Mutating an antibody Fv against a diguanylate cyclase

Our target was a diguanylate cyclase from a Xanthomonadaceae bacterium: MAHECAQPLSLAFFDIDHFKSVNDTHGHDAGDRVLQTMGGILRDSVGGRDISARLGGEEFVVLFADRPPAEVEALVQRIRRQFEQEVAAFKVTVSAGVAHRQPGETLHLHLRRTDVALYEAKRAGRDRLAVSSGAATETTG

Our starting Fv (numbered sequentially per chain, H: heavy, L: light, target unprefixed) was this: VH: QVQLQQSGAELMKPGASVKISCKATGYTDIFNLMAWVKQRPGHGLEWIGEIFLVVGETNYNEKFKGKATFTADTSSNTAYMQLSSLTSEDSAVYYCARNINPIRGLAYWGQGTTLTVSS VL: DIQMTQTTSSLSASLGDRVTISCRASQDIYDYLNWYQQKPDGTVKLLIYYADDLHSGVPSRFSGSGSGTDYSLTISNLEQEDIATYFCQQNLGFPTTFGGGTKLEIK

Folding the sequences together gives this model.
């Protein structure tokens, strides 16, 4: 996981929308299946030097290495759509935030911009991707 | 379940140095962040800075540069904060705390380490 | 640095009361505001992040509100275990900074 200045590096945070409601409405087993589905999609979607991990209850992170920003954004949207389709019975969606590393950026600032992007996606109505531009967060549904 | 265990209370003389440890057990995320917070009566809580244990990146509050130095032993998942040139202003409770990202707050806190600096 | 002010340093309330604790930032912090509870024994817990999002495992009688520079923590149906000091924290600027705390006592 070398943080190399010459290689593109991007972070994506995913947060399953209204996950507590899934458990409350469909039971604990349904919530577990939703989490397993997301984990599986991420595992099957990453490759090369990418790393995916679960951060907590309904939150996931992917570190994308050696991928152009436009490719990362397209992949994140594909992951979100695949998730929604695979859990369609539970009517649950996922919000995502993406930030592409800027020259000289510390891990601290990269993480902050990624989480801010996720937060903006959630505030804009959830069920969408928001991308940090370094100055302002872009949102796309 | 994440648990943060800090080293015990310290009684020190002015001018000395002290090293406080914070060992994390349980779940460890891929960033492995540890933050340090100072609490003095009448001054509230002050964020000293943070270390990402795996990559060794440190970020200091400017107020504490030259006072605090962070190190880590990743094999034991233990973070350290050294405080140098101690004065009575350094008497406080010091916490380590963990955050999986910088905006969602510090979800896990150690029990605190009381430092008393007196002549 | 962004200054965080909790003008009320202590509050007294009765069991079952609804209490509100205020926090003001020296500039707009765009809802990047956390709330913490510190028990008398020193134990610290995260209550609220992003101004109004409840951290996992926190009782629903806790809620956050506010925007811009003015934020509040509300505790409904006050219980004995809510005896604690409550701190706000902004997490927009570097360094992150805390309010001075509001001590809650039950009379």
């Amino acid at each position: 996981m070398a943080h190399e200045c010459a290689q593109p590096l991007s972070l994506a945070f995913f947060d399953i929308d209204h996950f507590k409601s899934v458990n409350d409405t469909h039971g604990h087993d349904a919530g577990d299946r939703v989490l397993q589905t997301m984990g599986g999609i991420l595992r099957d979607s990453v490759g090369g030097r990418d790393i995916s991990a679960r951060l907590g209850g309904e939150e996931f992170v992917v570190l994308f290495a050696d991928r152009p920003p436009a490719e990362v954004e397209a992949l994140v949207q594909r992951i979100r759509r695949q998730f929604e389709q695979e859990v369609a019975a539970f009517k649950v969606t996922v919000s995502a935030g993406v930030a592409h590393r800027q020259p000289g950026e510390t891990l601290h600032l990269h993480l902050r911009r990624t989480d801010v992007a996720l937060y903006e996606a959630k505030r804009a109505g959830r069920d969408r991707l928001a991308v940090s531009s370094g100055a302002a967060t872009e949102t796309t549904g | 379940q994440v648990q943060l265990q800090q080293s015990g209370a310290e009684l020190m003389k002015p001018g000395a140095s002290v090293k406080i440890s914070c060992k994390a057990t349980g779940y460890t995320d891929i960033f492995n962040l540890m933050a340090w917070v100072k609490q003095r009566p009448g001054h509230g809580l002050e964020w000293i800075g943070e270390i990402f244990l795996v990559v060794g990146e440190t970020n200091y509050n400017e107020k504490f540069k030259g006072k605090a130095t962070f190190t880590a032993d990743t094999s034991s998942n233990t973070a350290y904060m050294q405080l140098s040139s101690l004065t009575s202003e350094d008497s406080a409770v010091y916490y380590c705390a963990r955050n999986i990202n910088p905006i969602r707050g510090l979800a896990y806190w150690g029990q605190g380490t009381t430092l008393t600096v007196s002549s | 640095d962004i200054q965080m002010t909790q003008t009320t340093s202590s509050l007294s309330a009765s069991l079952g009361d609804r209490v509100t604790i205020s926090c003001r930032a020296s500039q707009d912090i765009y809802d990047y505001l956390n709330w913490y509870q510190q028990k008398p024994d020193g134990t610290v817990k995260l209550l609220i992040y992003y101004a109004d999002d409840l951290h996992s495992g926190v009782p629903s009688r806790f809620s956050g509100s506010g925007s811009g520079t003015d934020y509040s923590l509300t505790i409904s149906n006050l219980e004995q275990e809510d005896i604690a000091t409550y701190f706000c924290q902004q997490n927009l600027g570097f360094p992150t900074t805390f309010g001075g705390g509001t001590k809650l006592e039950i009379k």

Every structure and outcome here came from a prediction model, and real binding may differ.

Round 1. We began with H:N59→D, H:I100→E and H:N101→G. H:N59 grazed T106 and H108 on the target, H:I100 rested on L55, and H:N101 lay against F13 and hydrogen-bonded to D115. With these mutations present, the binder's hold was predicted to loosen greatly. No reliable pose emerged, so we kept the start as our working design. Added negative charge near an acidic patch may have hurt, as may a floppier CDR-H3.

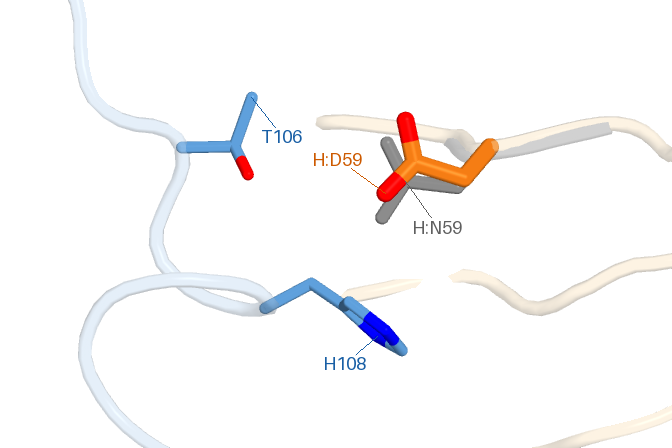
H:N59→D, overlaid on the earlier pose near T106 and H108, with the old side chain gray, the new one orange and target residues blue. These views use one predicted model apiece and draw its polar contacts as dashes; the text counts only contacts that most of the models share.

Round 2. Next came H:Y27→M, H:F52→L and L:Y50→L. H:Y27 hydrogen-bonded to the R54 backbone, H:F52 covered L107, H108 and L111, and L:Y50 hydrogen-bonded to D115 while leaning on Y119. The variant showed far poorer predicted binding and could not be placed with confidence. Both tyrosine hydroxyls and a broad packing surface had gone together, so we could not divide the blame.

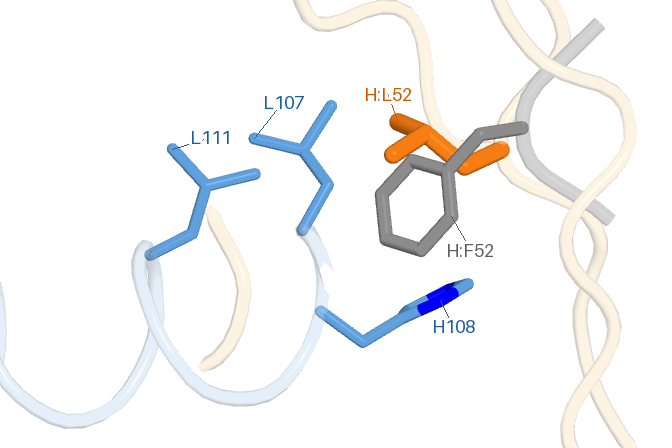
H:F52→L beside target residues L107, H108 and L111.

Round 3. This round combined H:E50→M, H:F52→L and H:R104→Y. H:E50 hydrogen-bonded to H108, which H:F52 also touched, and H:R104 formed salt bridges with D15, E59 and D115. Here the mutations sharply lowered modelled binding, leaving no trustworthy pose. Tyrosine cannot offer those carboxylates a positive charge, which was one plausible cost.

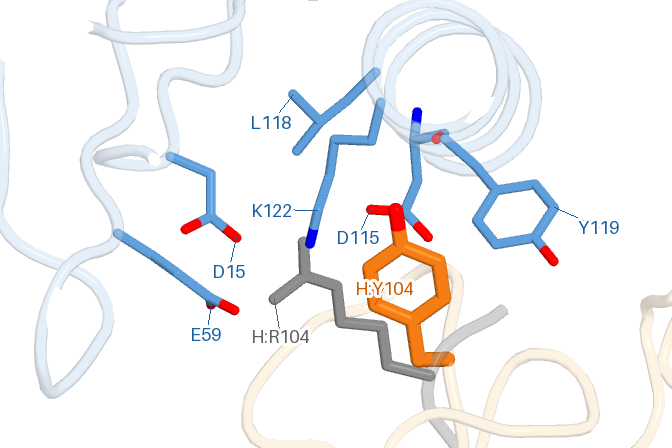
H:R104→Y, overlaid on the earlier pose near target residues D15, E59 and D115.

Round 4. Then we had H:Y27→R, H:I30→L and L:D52→P. H:Y27 bonded to the R54 backbone, H:I30 brushed A53 and V61, and L:D52 had no stable partner. Once these were introduced, the computed interaction weakened greatly. H:L30 reached I51, but neither the arginine nor the proline engaged the target, and H:N101 stopped packing against D115. The lost hydrogen bond, or strain from proline in CDR-L2, may have outweighed the new contact.

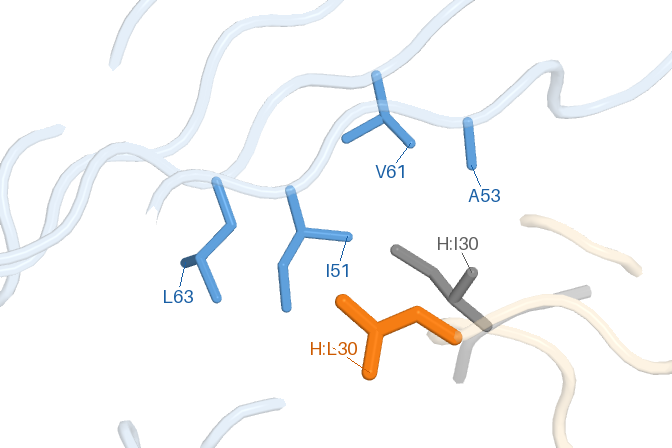
H:I30→L among target residues I51, A53, V61 and L63.

Round 5. We turned to H:F31→L, H:E57→D and H:R104→T. H:F31 nestled among L11, V61, L107 and L111, H:E57 hydrogen-bonded to the backbone of L107 and H108, and H:R104 paired with the acidic cluster. Predicted affinity fell far below that of the working design, with no dependable pose. Each replacement was shorter, so lack of reach was a reasonable suspicion, along with the missing positive charge.

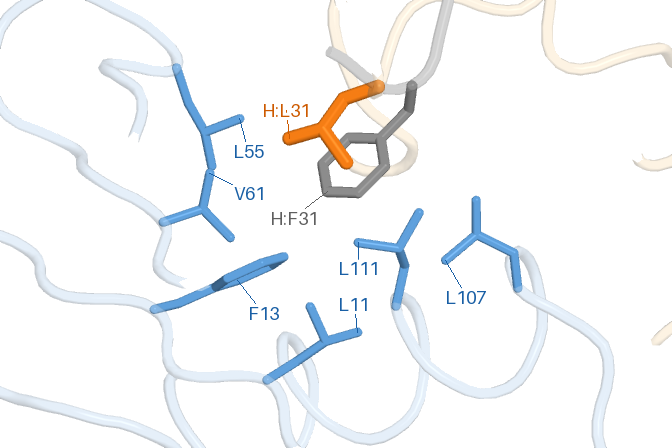
H:F31→L with target residues including L11, V61, L107 and L111.

Round 6. The mutations were H:Y27→M, H:F52→Y and H:N59→Y. The original residues respectively bonded to R54, covered the helix at L107, H108 and L111, and skimmed T106 and H108. With these in place, the hold was expected to loosen. Yet H:M27 lay against R54, H:Y52 kept the packing and hydrogen-bonded to H108, and H:Y59 bonded to T106. Meanwhile H:E50 and H:E57 lost packing there, so the larger side chains may have displaced their neighbours.

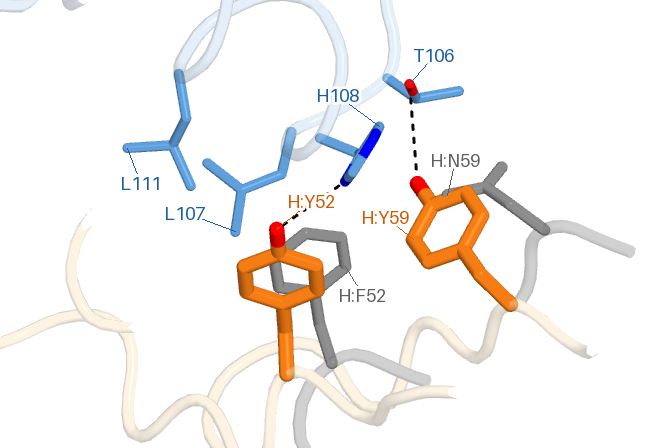
H:F52→Y and H:N59→Y facing target residues T106, L107, H108 and L111.

Round 7. H:D29→F came alone, at a CDR-H1 position that only brushed L55. This variant showed poorer computed binding. The phenylalanine settled on A53 and L55, and L:D31 gained a salt bridge to R123, but H:Y27 lost its hydrogen bond to the R54 backbone. Accommodating the ring perhaps shifted the loop, costing more than the added packing returned.

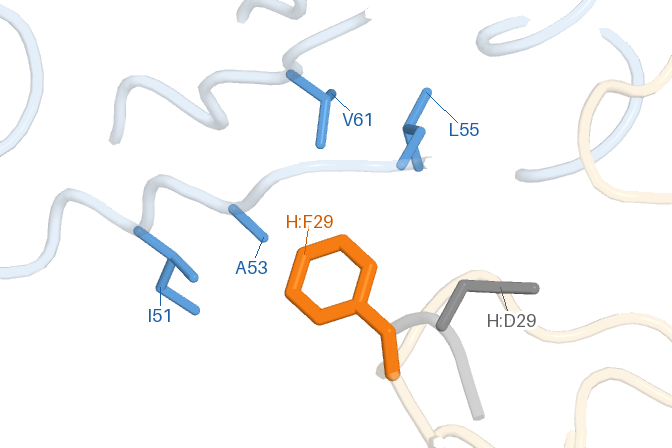
H:D29→F near target residues I51, A53, L55 and V61.

Round 8. Now came H:N101→G, L:D53→A and L:L92→T. H:N101 touched F13 and bonded to D115, L:D53 made no lasting contact, and L:L92 grazed R112. Here the changes lowered predicted binding steeply, and the model found no convincing pose. Glycine was the natural suspect, since it removed the only well-engaged side chain of the set, but it was not tested alone.

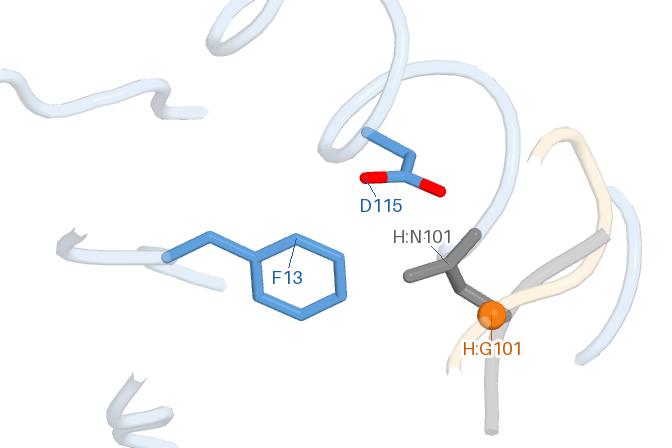
H:N101→G beside target residues F13 and D115.

Round 9. We moved on to H:F52→V, H:R104→H and L:F94→Y. H:F52 sat on the helix around H108, L:F94 just reached that histidine, and H:R104 bridged D15, E59 and D115. Once these went in, the modelled interaction weakened severely, without a credible pose to inspect. Valine probably covered too little of the helix, and histidine, short and mostly neutral, seemed a poor partner for the acids.

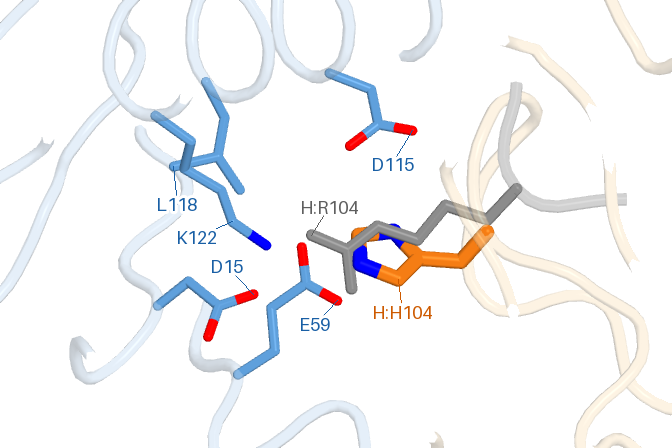
H:R104→H with target residues D15, E59, D115, L118 and K122.

Round 10. H:F52→L was then tried by itself, replacing the CDR-H2 ring that lay over L107, H108 and L111. Predicted affinity was greatly diminished versus the working design, and the pose became uncertain. This time we could assign the loss to a single mutation. In this setting, the binder apparently depended on the ring's broad, flat surface.

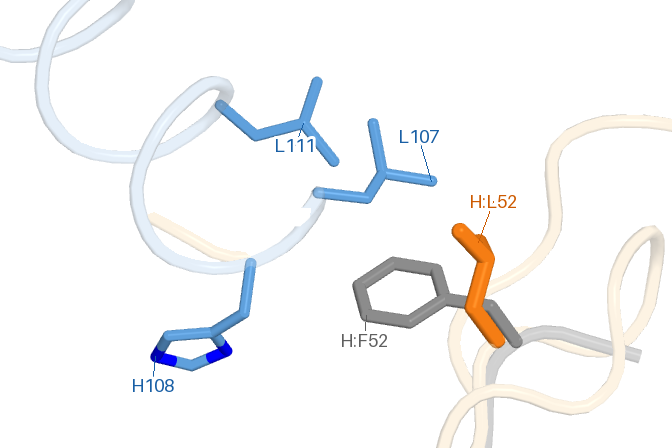
H:F52→L, overlaid on the earlier pose near target residues L107, H108 and L111.

Round 11. Next was H:I103→T, in CDR-H3, where the isoleucine pressed against D115. With threonine present, the hold was predicted to tighten, and this became the working design. H:T103 still touched D115, now hydrogen-bonded to it and also reached L111, although L:Y50 lost its packing on Y119. A hydroxyl probably suited that carboxylate better than a purely hydrocarbon neighbour did, while threonine kept the branched shape.

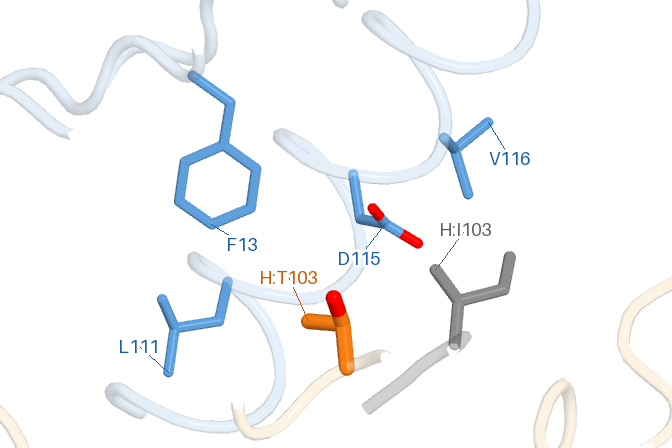
H:I103→T among target residues F13, L111, D115 and V116.

Round 12. Onto that design went H:D29→F, H:E57→D and L:Y30→R. H:D29 now had no regular partner, H:E57 held the backbone of L107 and H108, and L:Y30 skimmed Y119. The variant showed much poorer predicted binding. H:F29 found L55 and L:R30 still only skimmed Y119, while H:D57 lost the backbone bonds and sat near the like-charged E4. Aspartate may have been too short to anchor there, though its effect was not isolated.

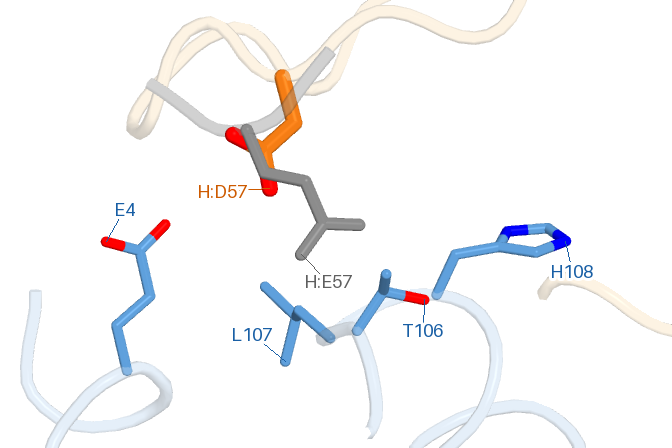
H:E57→D with target residues E4, T106, L107 and H108.

Round 13. H:F52→L returned alone, now on the design carrying H:T103, where the ring still covered L107, H108 and L111. Here it lowered computed binding by a wide margin. Leucine kept L107 and L111 but missed H108. Although H:P102 and H:T103 gained contacts, H:I30 left I51, H:F31 left L11, and H:R104 lost its bridge to D115. The smaller side chain seemed to let the wider interface shift.

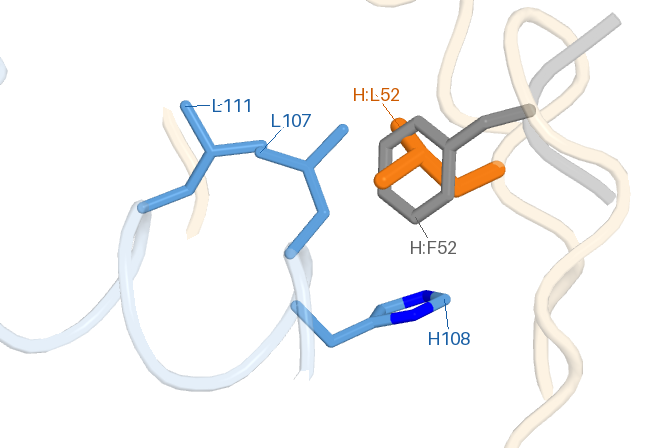
H:F52→L against target residues L107, H108 and L111.

Round 14. We then saw H:F52→L together with H:N101→R and L:Y30→R. In the working design, H:F52 covered the same helix, H:N101 touched L55 and hydrogen-bonded to E59, and L:Y30 brushed Y119. Once these were introduced, the predicted interaction strengthened, and all three were carried forward. H:R101 lay along F13, L55 and L118 and formed salt bridges with D15, E59 and D115. H:L52 now reached H108 as well as L107 and L111, while L:R30 merely grazed Y119 and R123. H108 also traded its hydrogen bond with H:E50 for one with H:E57. Since leucine alone had hurt, H:R101 was the likeliest source of the gain, its long stem suiting the nonpolar residues and its charged tip the acids. No variant isolated it, however.

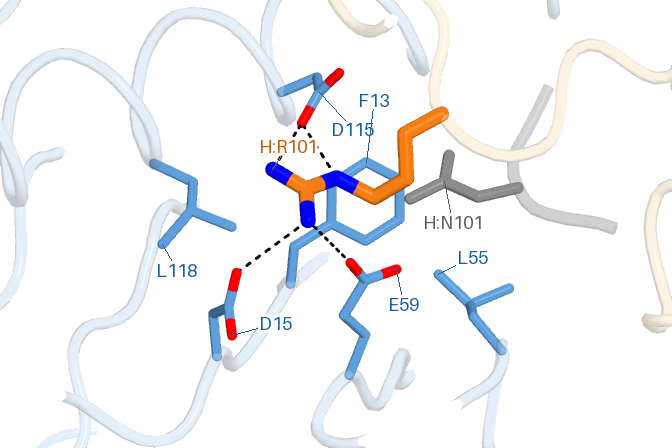
H:N101→R among target residues F13, D15, L55, E59, D115 and L118.

Round 15. This round brought H:L52→G, H:R104→M and L:Y32→G. H:L52 rested on L107, H108 and L111, H:R104 bridged D15 and E59, and L:Y32 leaned on Y119. Predicted affinity was diminished versus the working design, which we kept. Neither glycine held a contact, and methionine touched E59 without any charge pairing. H:F31 moved from L111 toward I51, A53 and L63, and H:Y27 lost its bond to R54. Removing several supports at once probably let the binder slide.

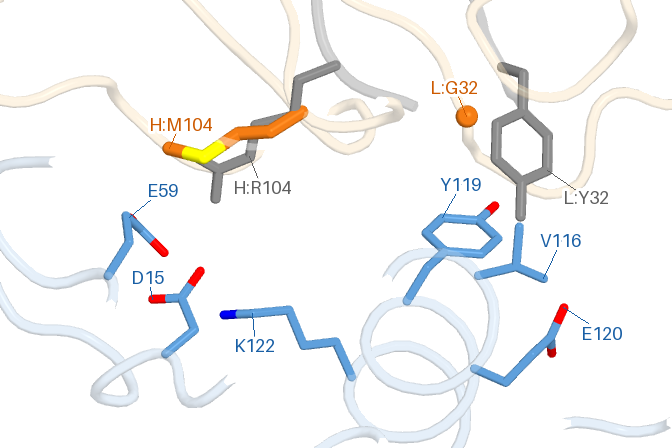
H:R104→M and L:Y32→G with target residues including D15, E59, V116 and Y119.

The best design overall was therefore that of round 14, carrying H:F52→L, H:N101→R, H:I103→T and L:Y30→R. It was predicted to bind far better than the start, with moderate confidence in its modelled interface. Its sequence was: VH: QVQLQQSGAELMKPGASVKISCKATGYTDIFNLMAWVKQRPGHGLEWIGEILLVVGETNYNEKFKGKATFTADTSSNTAYMQLSSLTSEDSAVYYCARNIRPTRGLAYWGQGTTLTVSS VL: DIQMTQTTSSLSASLGDRVTISCRASQDIRDYLNWYQQKPDGTVKLLIYYADDLHSGVPSRFSGSGSGTDYSLTISNLEQEDIATYFCQQNLGFPTTFGGGTKLEIK

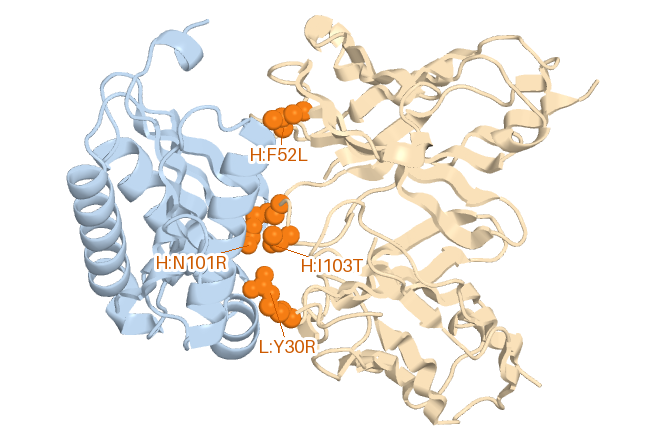
The whole final complex, with the target pale blue, the binder pale orange and the side chains that differ from the start as orange spheres.

So what did this target want? The predictions favored a positive, hydrogen-bonding CDR-H3 facing D15, E59 and D115, with arginines at H:101 and H:104 and threonine at H:103. Only the threonine's benefit was shown in isolation. Over L107, H108 and L111, they favored a substantial hydrophobic side chain at H:52. Phenylalanine beat leucine in both direct comparisons, and leucine was carried forward only alongside the new arginines.

Around that core, the best design kept a glutamate at H:57 long enough to reach the target backbone, a tyrosine at H:27 bonded to R54, and aromatic rings at H:31 against V61 and L111 and at L:32 and L:50 against Y119. The evidence for these was less direct, because they were only mutated in combinations.

The predictions disfavored variants that took the arginine from H:104, shortened H:57 or put glycine at contact positions. They also went against added bulk at H:29 or in CDR-H2 when its new contacts came at the expense of existing ones.